User: The target is the LynD/TruD winged helix-turn-helix-like domain-containing protein from Microcystis.

Target sequence: MFNQLDWNPAYSIETLEPNTVFFLSERESICFQEPLYYRLVRLIDGQRNLDEIIDILQLEFLQNQEINPNNPNSFAVIINYSLAIQKAIFQLYKQGFLLEKKELLPSNLAILCHHLQVSQSQAFERLS

Starting minibinder: QRRRRRSSDDSEELYVEALRIILFFFGPPGGGPGQYAIRFRNADDLLVFIQILEELLEALEDSDGPPIERLKRVARVLIRFLRRRWRRFRRQ

Predicted starting complex, target first:
């Protein structure tokens, strides 16, 4: 399971109402027109694991659709939404838009490089 | 005319049209539902994309409001990345 999810910093992430998300970079530029992806961009902040993200979105979904979670007729709808969330996150991860925090750099090194922007750029140039 | 601002209904129509222009460069997805990627055949197509986006920014110069400003930001980011991409392509 994903423990900490965060966005790949190689992309400039932009949103346009009502449901458009752009992942923009020199190498590629991708657009999604999906309300779920629009919500995910606004929800994933590097502080939440997969279960927390699913719980928040399910609660919002139930409130917006006035679905009683104890009603058996509603159970399939709730499960299908949970599966859609997991599929969306997996696809974003598989395509490299979304990463686990550990995949970029060790946490302490990533934080340090971010604060010392100049030395991160110099380190990258030395490695390429 | 010269100092009149568009009404809110006109601004919404302008936003929708501008978004349609930007999305025109994103073709049908090959990678999944609701996913679209920029498609071009050659470096000349990239130049046309850049020119259309620059003309769009000029057309929106006097328009304001948070939706329009976010749209202008997307266009500027696209122009920046497409110019870098165009420089690579012209060497092929």
């Amino acid at each position: 399971m994903f423990n900490q999810l965060d966005w790949n910093p190689a992309y400039s992430i932009e949103t346009l109402e009502p449901n458009t998300v752009f992942f923009l970079s020199e190498r590629e530029s991708i657009c999604f027109q999906e309300p779920l992806y629009y919500r995910l961009v606004r929800l994933i902040d590097g502080q939440r694991n997969l279960d927390e993200i699913i719980d928040i979105l399910q609660l919002e979904f139930l409130q917006n659709q006035e679905i009683n979670p104890n009603n058996p007729n509603s159970f399939a709808v709730i499960i299908n939404y949970s599966l859609a969330i997991q599929k969306a996150i997996f696809q974003l991860y598989k395509q490299g838009f979304l990463l686990e925090k550990k995949e970029l750099l060790p946490s302490n090194l990533a934080i340090l490089c971010h604060h010392l922007q100049v030395s991160q750029s110099q380190a990258f140039e030395r490695l390429s | 005319q010269r100092r009149r601002r568009r009404s809110s209904d006109d601004s919404e129509e302008l936003y929708v049209e501008a978004l349609r222009i930007i999305l025109f460069f994103f073709g049908p997805p090959g990678g999944g539902p609701g996913q679209y990627a920029i498609r071009f055949r050659n470096a000349d197509d990239l130049l046309v994309f850049i020119q259309i986006l620059e003309e769009l920014l000029e057309a929106l110069e006097d328009s304001d409001g948070p939706p329009i400003e976010r749209l202008k930001r997307v266009a500027r980011v696209l122009i920046r990345f497409l110019r870098r991409r165009w420089r690579r392509f012209r060497r092929q």

Model: Every structure and binding change here is computed rather than measured.

User: Binder Val74 packs against target Glu14, Leu16 and Phe22. If the starting design, our first template, acquires p.Val74Leu, which way does predicted binding move?

Model: Sharply downward. Leucine meets the same residues, so contacts alone don't explain it; the compact valine may simply fit better.

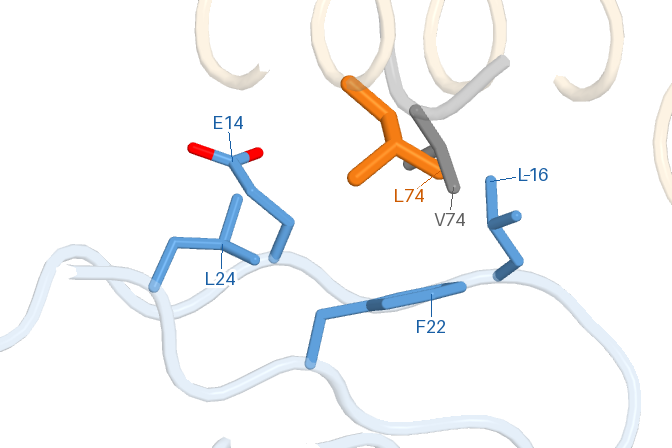
p.Val74Leu near target Glu14, Leu16, Phe22 and Leu24, with the old side chain gray, the new orange and the target blue. Dashes in these pictures mark polar contacts in a single prediction; the text counts only contacts that most of the models share.

User: Binder Arg73 lies against target Glu14, forming a salt bridge. Does p.Arg73His strengthen predicted binding?

Model: Yes, and this becomes the template. His73 hydrogen-bonds to Glu14, while binder Arg70 leaves target Glu17 to pair with Glu14 and the Thr15 backbone. The shorter histidine may make room for that arrangement.

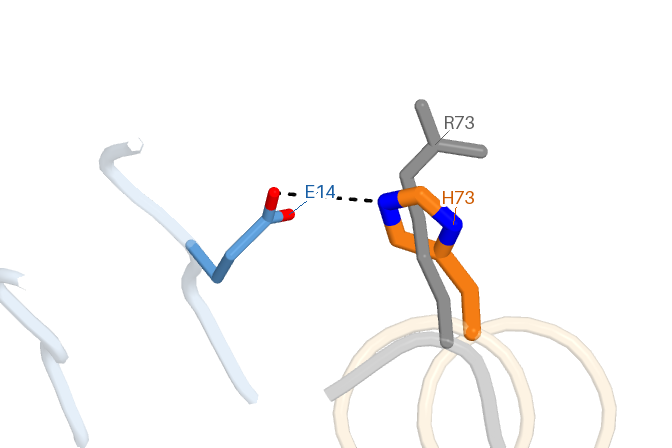
p.Arg73His beside target Glu14.

User: Binder Gly34 shares a backbone hydrogen bond with target Gln33, Leu78 touches target Leu24, and Phe81 covers target Ser12, Leu24, Ser25 and Glu26. Suppose p.Gly34Leu, p.Leu78Trp and p.Phe81Asn come together?

Model: Binding would probably weaken greatly, and no reliable pose emerges. Lost loop flexibility, crowding by tryptophan or lost hydrophobic cover could each contribute.

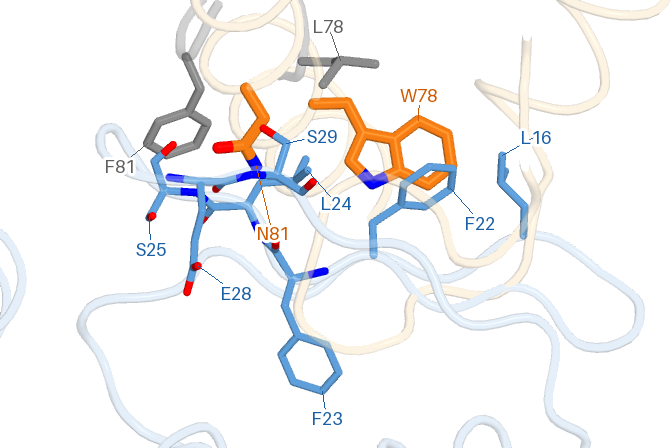
p.Leu78Trp and p.Phe81Asn on the template's pose, near target Phe22, Leu24 and Ser25.

User: Compared with the template, does changing that same Phe81 alone, by p.Phe81Leu, improve predicted binding?

Model: No, it is on a par, so the template stays. Leucine keeps target Leu24, Ser25 and Glu26 but loses Ser12, suggesting the ring is dispensable. Binder Arg85 gains a hydrogen bond to the target's Arg27 backbone, and Arg70 returns to target Glu17.

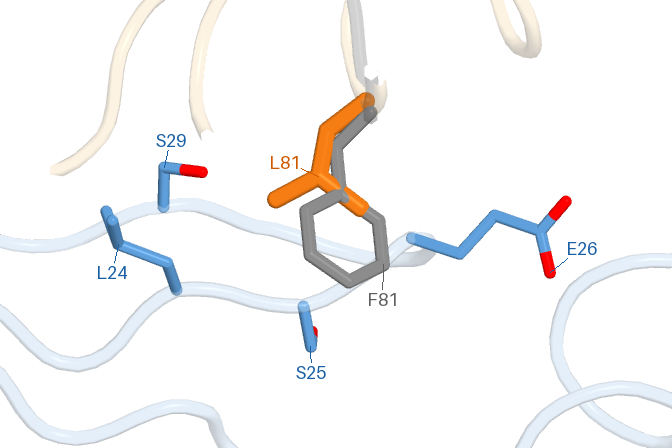
p.Phe81Leu near target Leu24, Ser25 and Glu26, with the template on the new pose.

User: Binder Arg70 engages target Glu14 and Thr15, Leu78 meets target Leu24, and Arg85 grazes target Glu26 through Ser29. Where does binding go with p.Arg70His, p.Leu78Trp and p.Arg85Tyr?

Model: Far downward, most likely, with no trustworthy pose. Both variants carrying Trp78 fare badly, hinting at crowding, but neither isolates it, and this one also removes two arginines near acidic target residues.

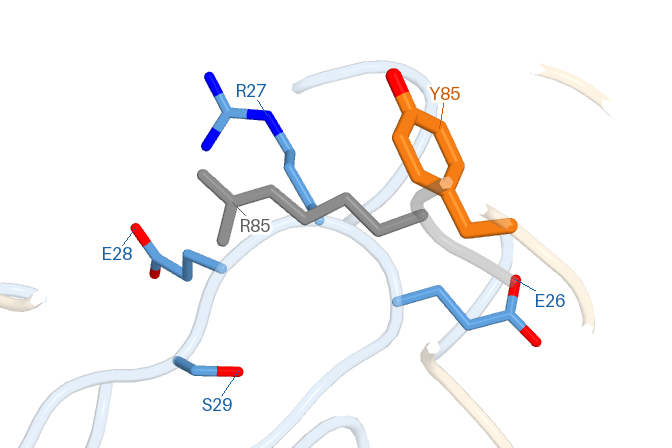
p.Arg85Tyr on the template's pose, near target Glu26, Arg27, Glu28 and Ser29.

User: Binder Ile38 touches target Ser29 and bonds with its backbone, Ala43 has no steady partner, and Leu78 contacts target Leu24. Do p.Ile38Leu, p.Ala43Ile and p.Leu78Met bring stronger predicted binding?

Model: Yes, and all three enter the template. Leu38 keeps the Ser29 contacts, Ile43 makes no lasting target contact, and Met78 reaches target Phe22 as well as Leu24. Binder Tyr15 also settles against target Glu17. Flexible methionine may fill the hydrophobic patch better, though no substitution can be credited alone.

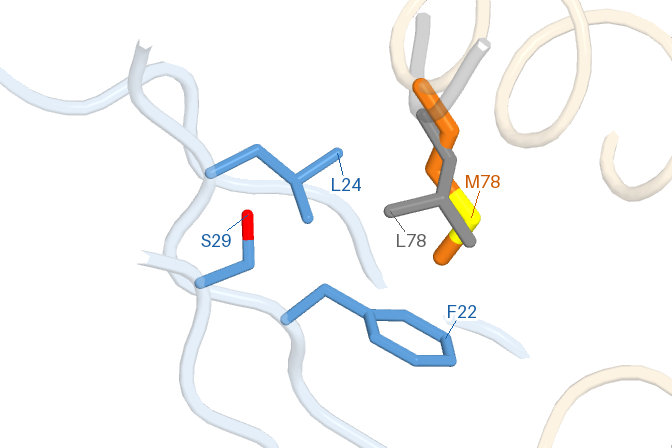
p.Leu78Met near target Phe22, Leu24 and Ser29.

User: Binder Phe81 still covers target Ser12 and Leu24 through Glu26. What would p.Phe81Met do to binding?

Model: Probably very little, and it is not kept. Methionine retains only Leu24 and Ser25, suggesting that hydrophobic cover there is enough.

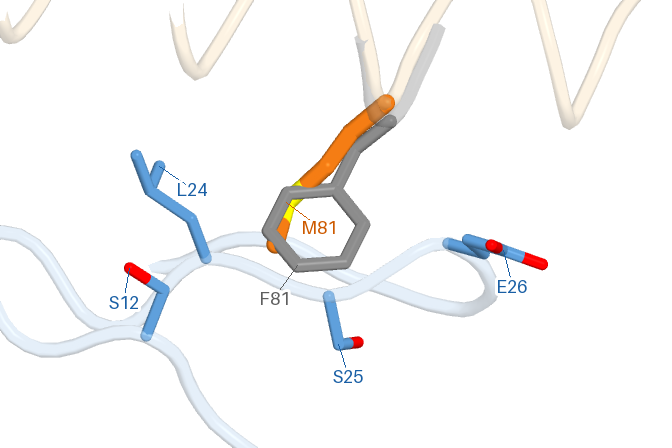
p.Phe81Met near target Ser12, Leu24, Ser25 and Glu26.

User: Binder Ser8 and Asp10 lack steady target contacts, while Leu23 rests on target Phe22. Is predicted binding improved with p.Ser8Ala, p.Asp10Glu and p.Leu23Met?

Model: No, it is level, so the template stands. Ala8 and Glu10 also lack partners. Met23 adds target Cys31 and Gln33, but binder Gln35 loses its hydrogen bond to target Gln95, perhaps offsetting that.

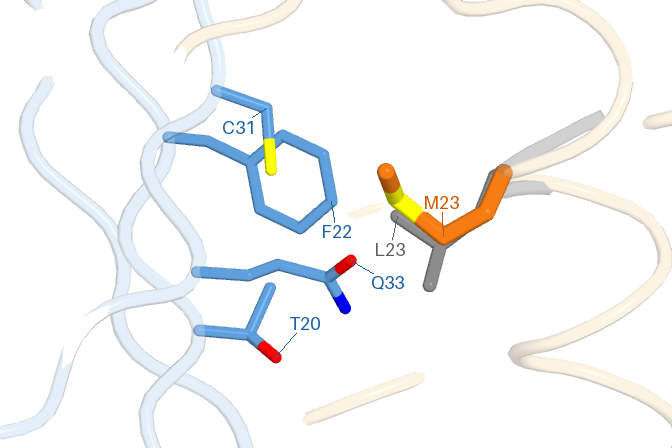
p.Leu23Met near target Thr20, Phe22, Cys31 and Gln33.

User: Binder Gly32, in a loop, has no regular target contact. Which way does p.Gly32Ser move binding?

Model: Probably nowhere, and it is left out. Serine hydrogen-bonds to target Gln95, while binder Tyr15 stops packing against target Glu17. The new bond may barely repay the water it displaces.

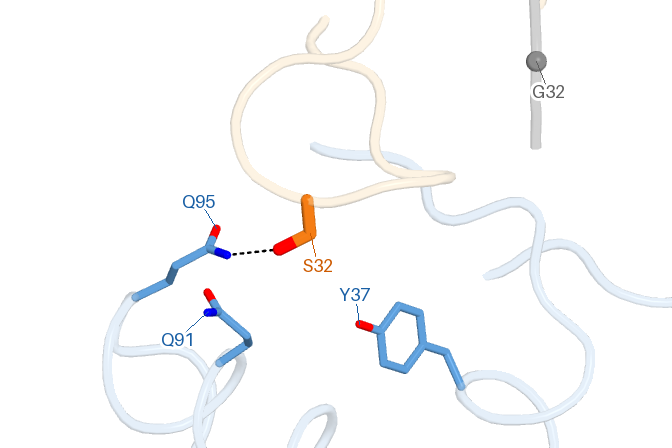
p.Gly32Ser near target Tyr37, Gln91 and Gln95, with the template on the new pose.

User: Binder Tyr15 lies against target Glu17 and hydrogen-bonds to its backbone. Does p.Tyr15Glu strengthen predicted binding?

Model: No, it weakens severely, leaving no dependable pose. Glutamate lacks tyrosine's ring and hydroxyl donor, and its negative charge likely repels Glu17.

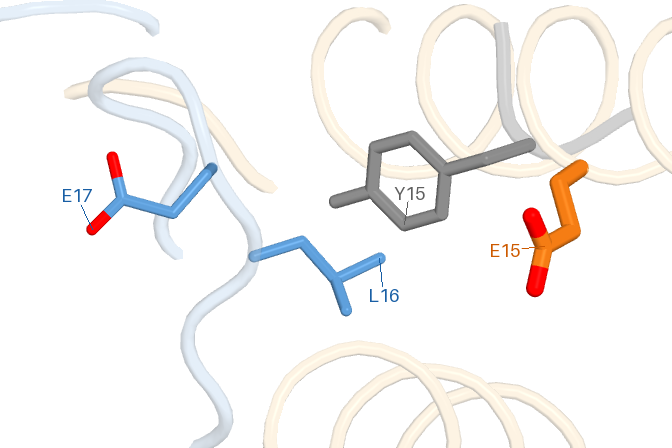
p.Tyr15Glu on the template's pose, near target Leu16 and Glu17.

User: Binder Gln35 touches target Ile30 and Phe32 and hydrogen-bonds to Gln95. Binder Phe81 covers the target's Leu24 patch, and Arg90 has no steady partner. What would follow from p.Gln35Thr, p.Phe81Leu and p.Arg90Leu?

Model: A large predicted loss, with a shifted pose. Thr35 keeps target Phe32 but trades Ile30 and Gln95 for Glu34, Leu81 moves to target Glu14 and Phe22, and Leu90 finds no partner. Binder Gly34 loses its backbone bond to target Gln33. Since p.Phe81Leu was tolerated on an earlier template, the shorter Thr35 is a plausible but unproven cause.

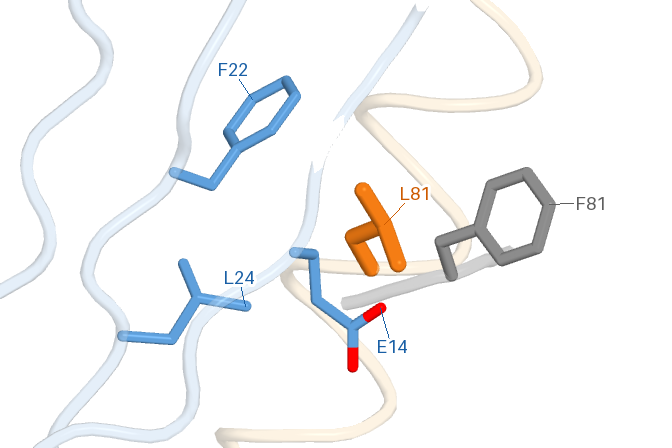
p.Phe81Leu near target Glu14, Phe22 and Leu24, with the template on the new pose.

User: Binder Leu71 packs against target Leu16. Does the p.Leu71Ser version have better predicted binding than the template?

Model: No, it declines steeply. Serine holds no steady target contact, the pose shifts, and binder Tyr15 no longer packs against target Glu17. A small polar residue probably cannot replace this hydrophobic anchor.

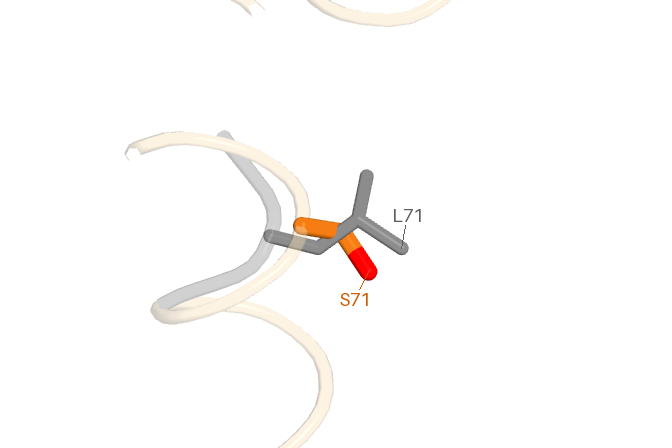
p.Leu71Ser, with the template on the new pose and no target residue close enough to draw.

User: Binder Phe26 spans target Phe22, Ser29, Ile30 and Cys31, Arg70 engages target Glu14 and Thr15, and Arg88 touches target His115. Where do p.Phe26Leu, p.Arg70Asn and p.Arg88His take binding?

Model: Far downward, most likely. Leu26 only brushes target Phe22, Ser29 and Cys31, Asn70 grazes target Leu16, and His88 skims target Glu26. Binder Tyr15, Leu23 and Gln35 lose contacts too. Losing a broad ring and a salt bridge could both matter.

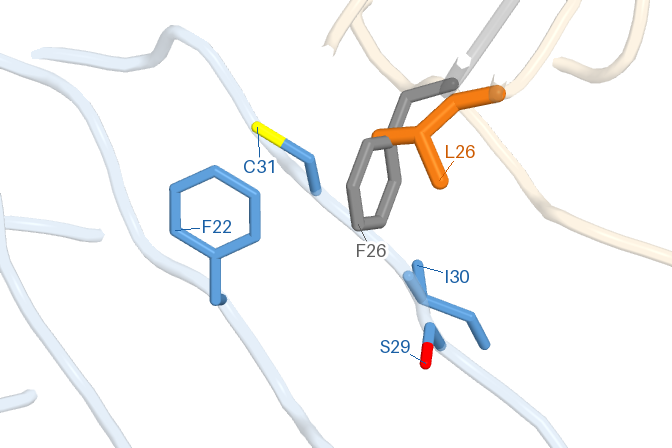
p.Phe26Leu near target Phe22, Ser29, Ile30 and Cys31.

User: Binder Ile22 and Leu23 both contact target Phe22, and Gln35 meets target Ile30, Phe32 and Gln95. Do p.Ile22Phe, p.Leu23Met and p.Gln35Glu yield stronger predicted binding?

Model: No, much weaker, and the pose moves. The binder's new Phe22 meets target Leu16, Met23 touches only target Cys31, and Glu35 keeps Ile30 and Phe32 without bonding to Gln95. Binder Leu71 loses target Leu16. Met23 was tolerated before, so the bulky ring or added charge seems likelier to be responsible.

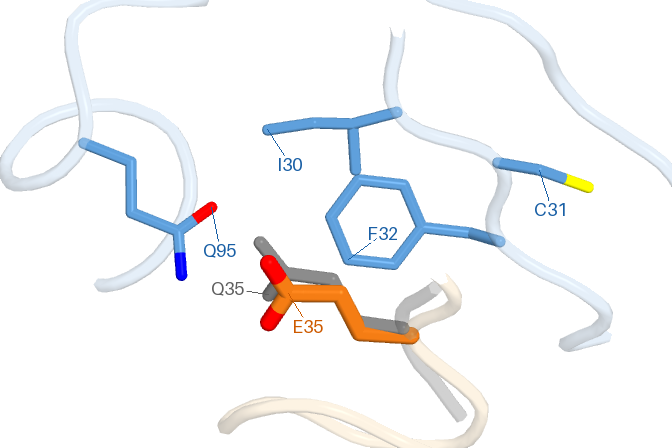
p.Gln35Glu near target Ile30, Cys31, Phe32 and Gln95.

User: Binder Leu23 rests on target Phe22, Gly34 bonds with the target's Gln33 backbone, and Arg85 brushes target Glu26 and Arg27. Suppose p.Leu23Ala, p.Gly34Glu and p.Arg85Tyr are introduced?

Model: Binding would probably fall steeply, with no credible pose. Alanine may leave a gap over Phe22, and glutamate may strain the loop, but the effects cannot be separated.

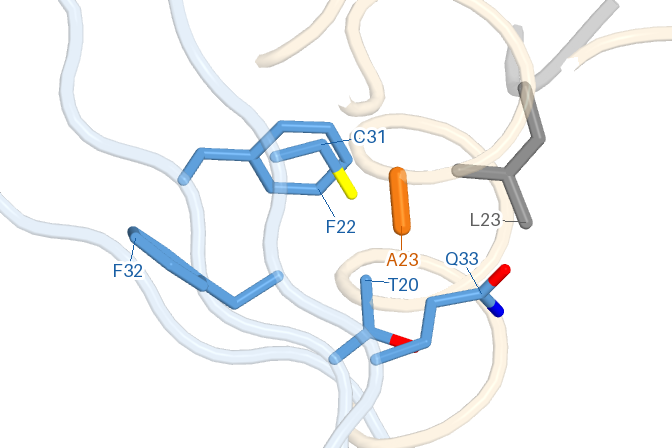
p.Leu23Ala on the template's pose, near target Phe22, Cys31 and Gln33.

User: Binder Leu38 touches and bonds with target Ser29, Leu71 contacts target Leu16, and Phe81 covers the target's Leu24 patch. Is predicted binding improved with p.Leu38His, p.Leu71Val and p.Phe81Gln?

Model: No, it declines. His38 still touches Ser29 but loses the backbone bond, and Val71 keeps Leu16. Gln81 touches target Ser25 and bonds to the Glu26 backbone but leaves Leu24. Weaker backbone pairing and less hydrophobic cover may both contribute.

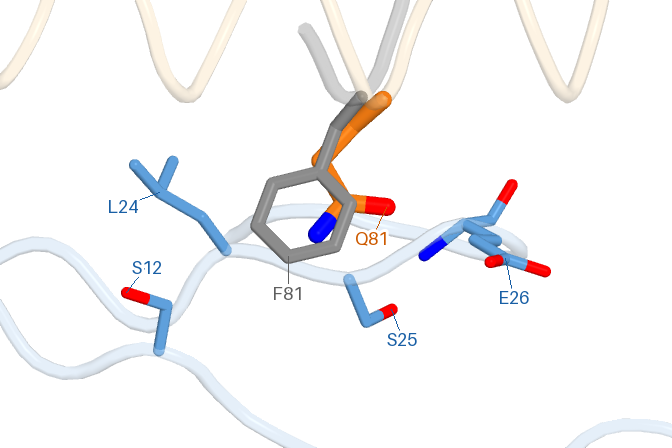
p.Phe81Gln near target Ser12, Leu24, Ser25 and Glu26.

User: Which design is best overall, and what does this target want?

Model: The best carries p.Ile38Leu, p.Ala43Ile, p.Arg73His and p.Leu78Met, with a confidently modelled interface and better predicted binding than the start.

Final sequence: QRRRRRSSDDSEELYVEALRIILFFFGPPGGGPGQYALRFRNIDDLLVFIQILEELLEALEDSDGPPIERLKHVARVMIRFLRRRWRRFRRQ

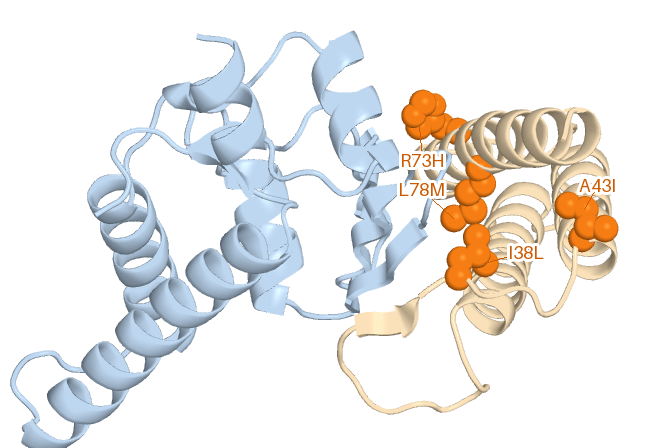
The final complex, with the target pale blue, the binder pale orange and side chains differing from the start as orange spheres.

The predictions favor fitted hydrophobic side chains over target Leu16, Phe22 and Leu24, supplied by binder Ile22, Leu23, Phe26, Leu71, Val74, Val77 and Met78. Binder position 81 accepts phenylalanine, leucine or methionine.

They also favor keeping the backbone pairing of binder Gly34, Tyr36 and Leu38 with target Gln33, Cys31 and Ser29, with binder Gln35 lying over target Ile30 and Phe32. Target Glu14 suits binder His73 and Arg70, Glu17 suits binder Tyr15, and Glu26 pairs with binder Arg84.

The clearest things to avoid in the binder are leucine at 74, serine at 71 and glutamate at 15. Tryptophan at 78, polar residues at 81 and replacements of Phe26, Gly34 or Gln35 also look unfavorable, though only on evidence from combined substitutions.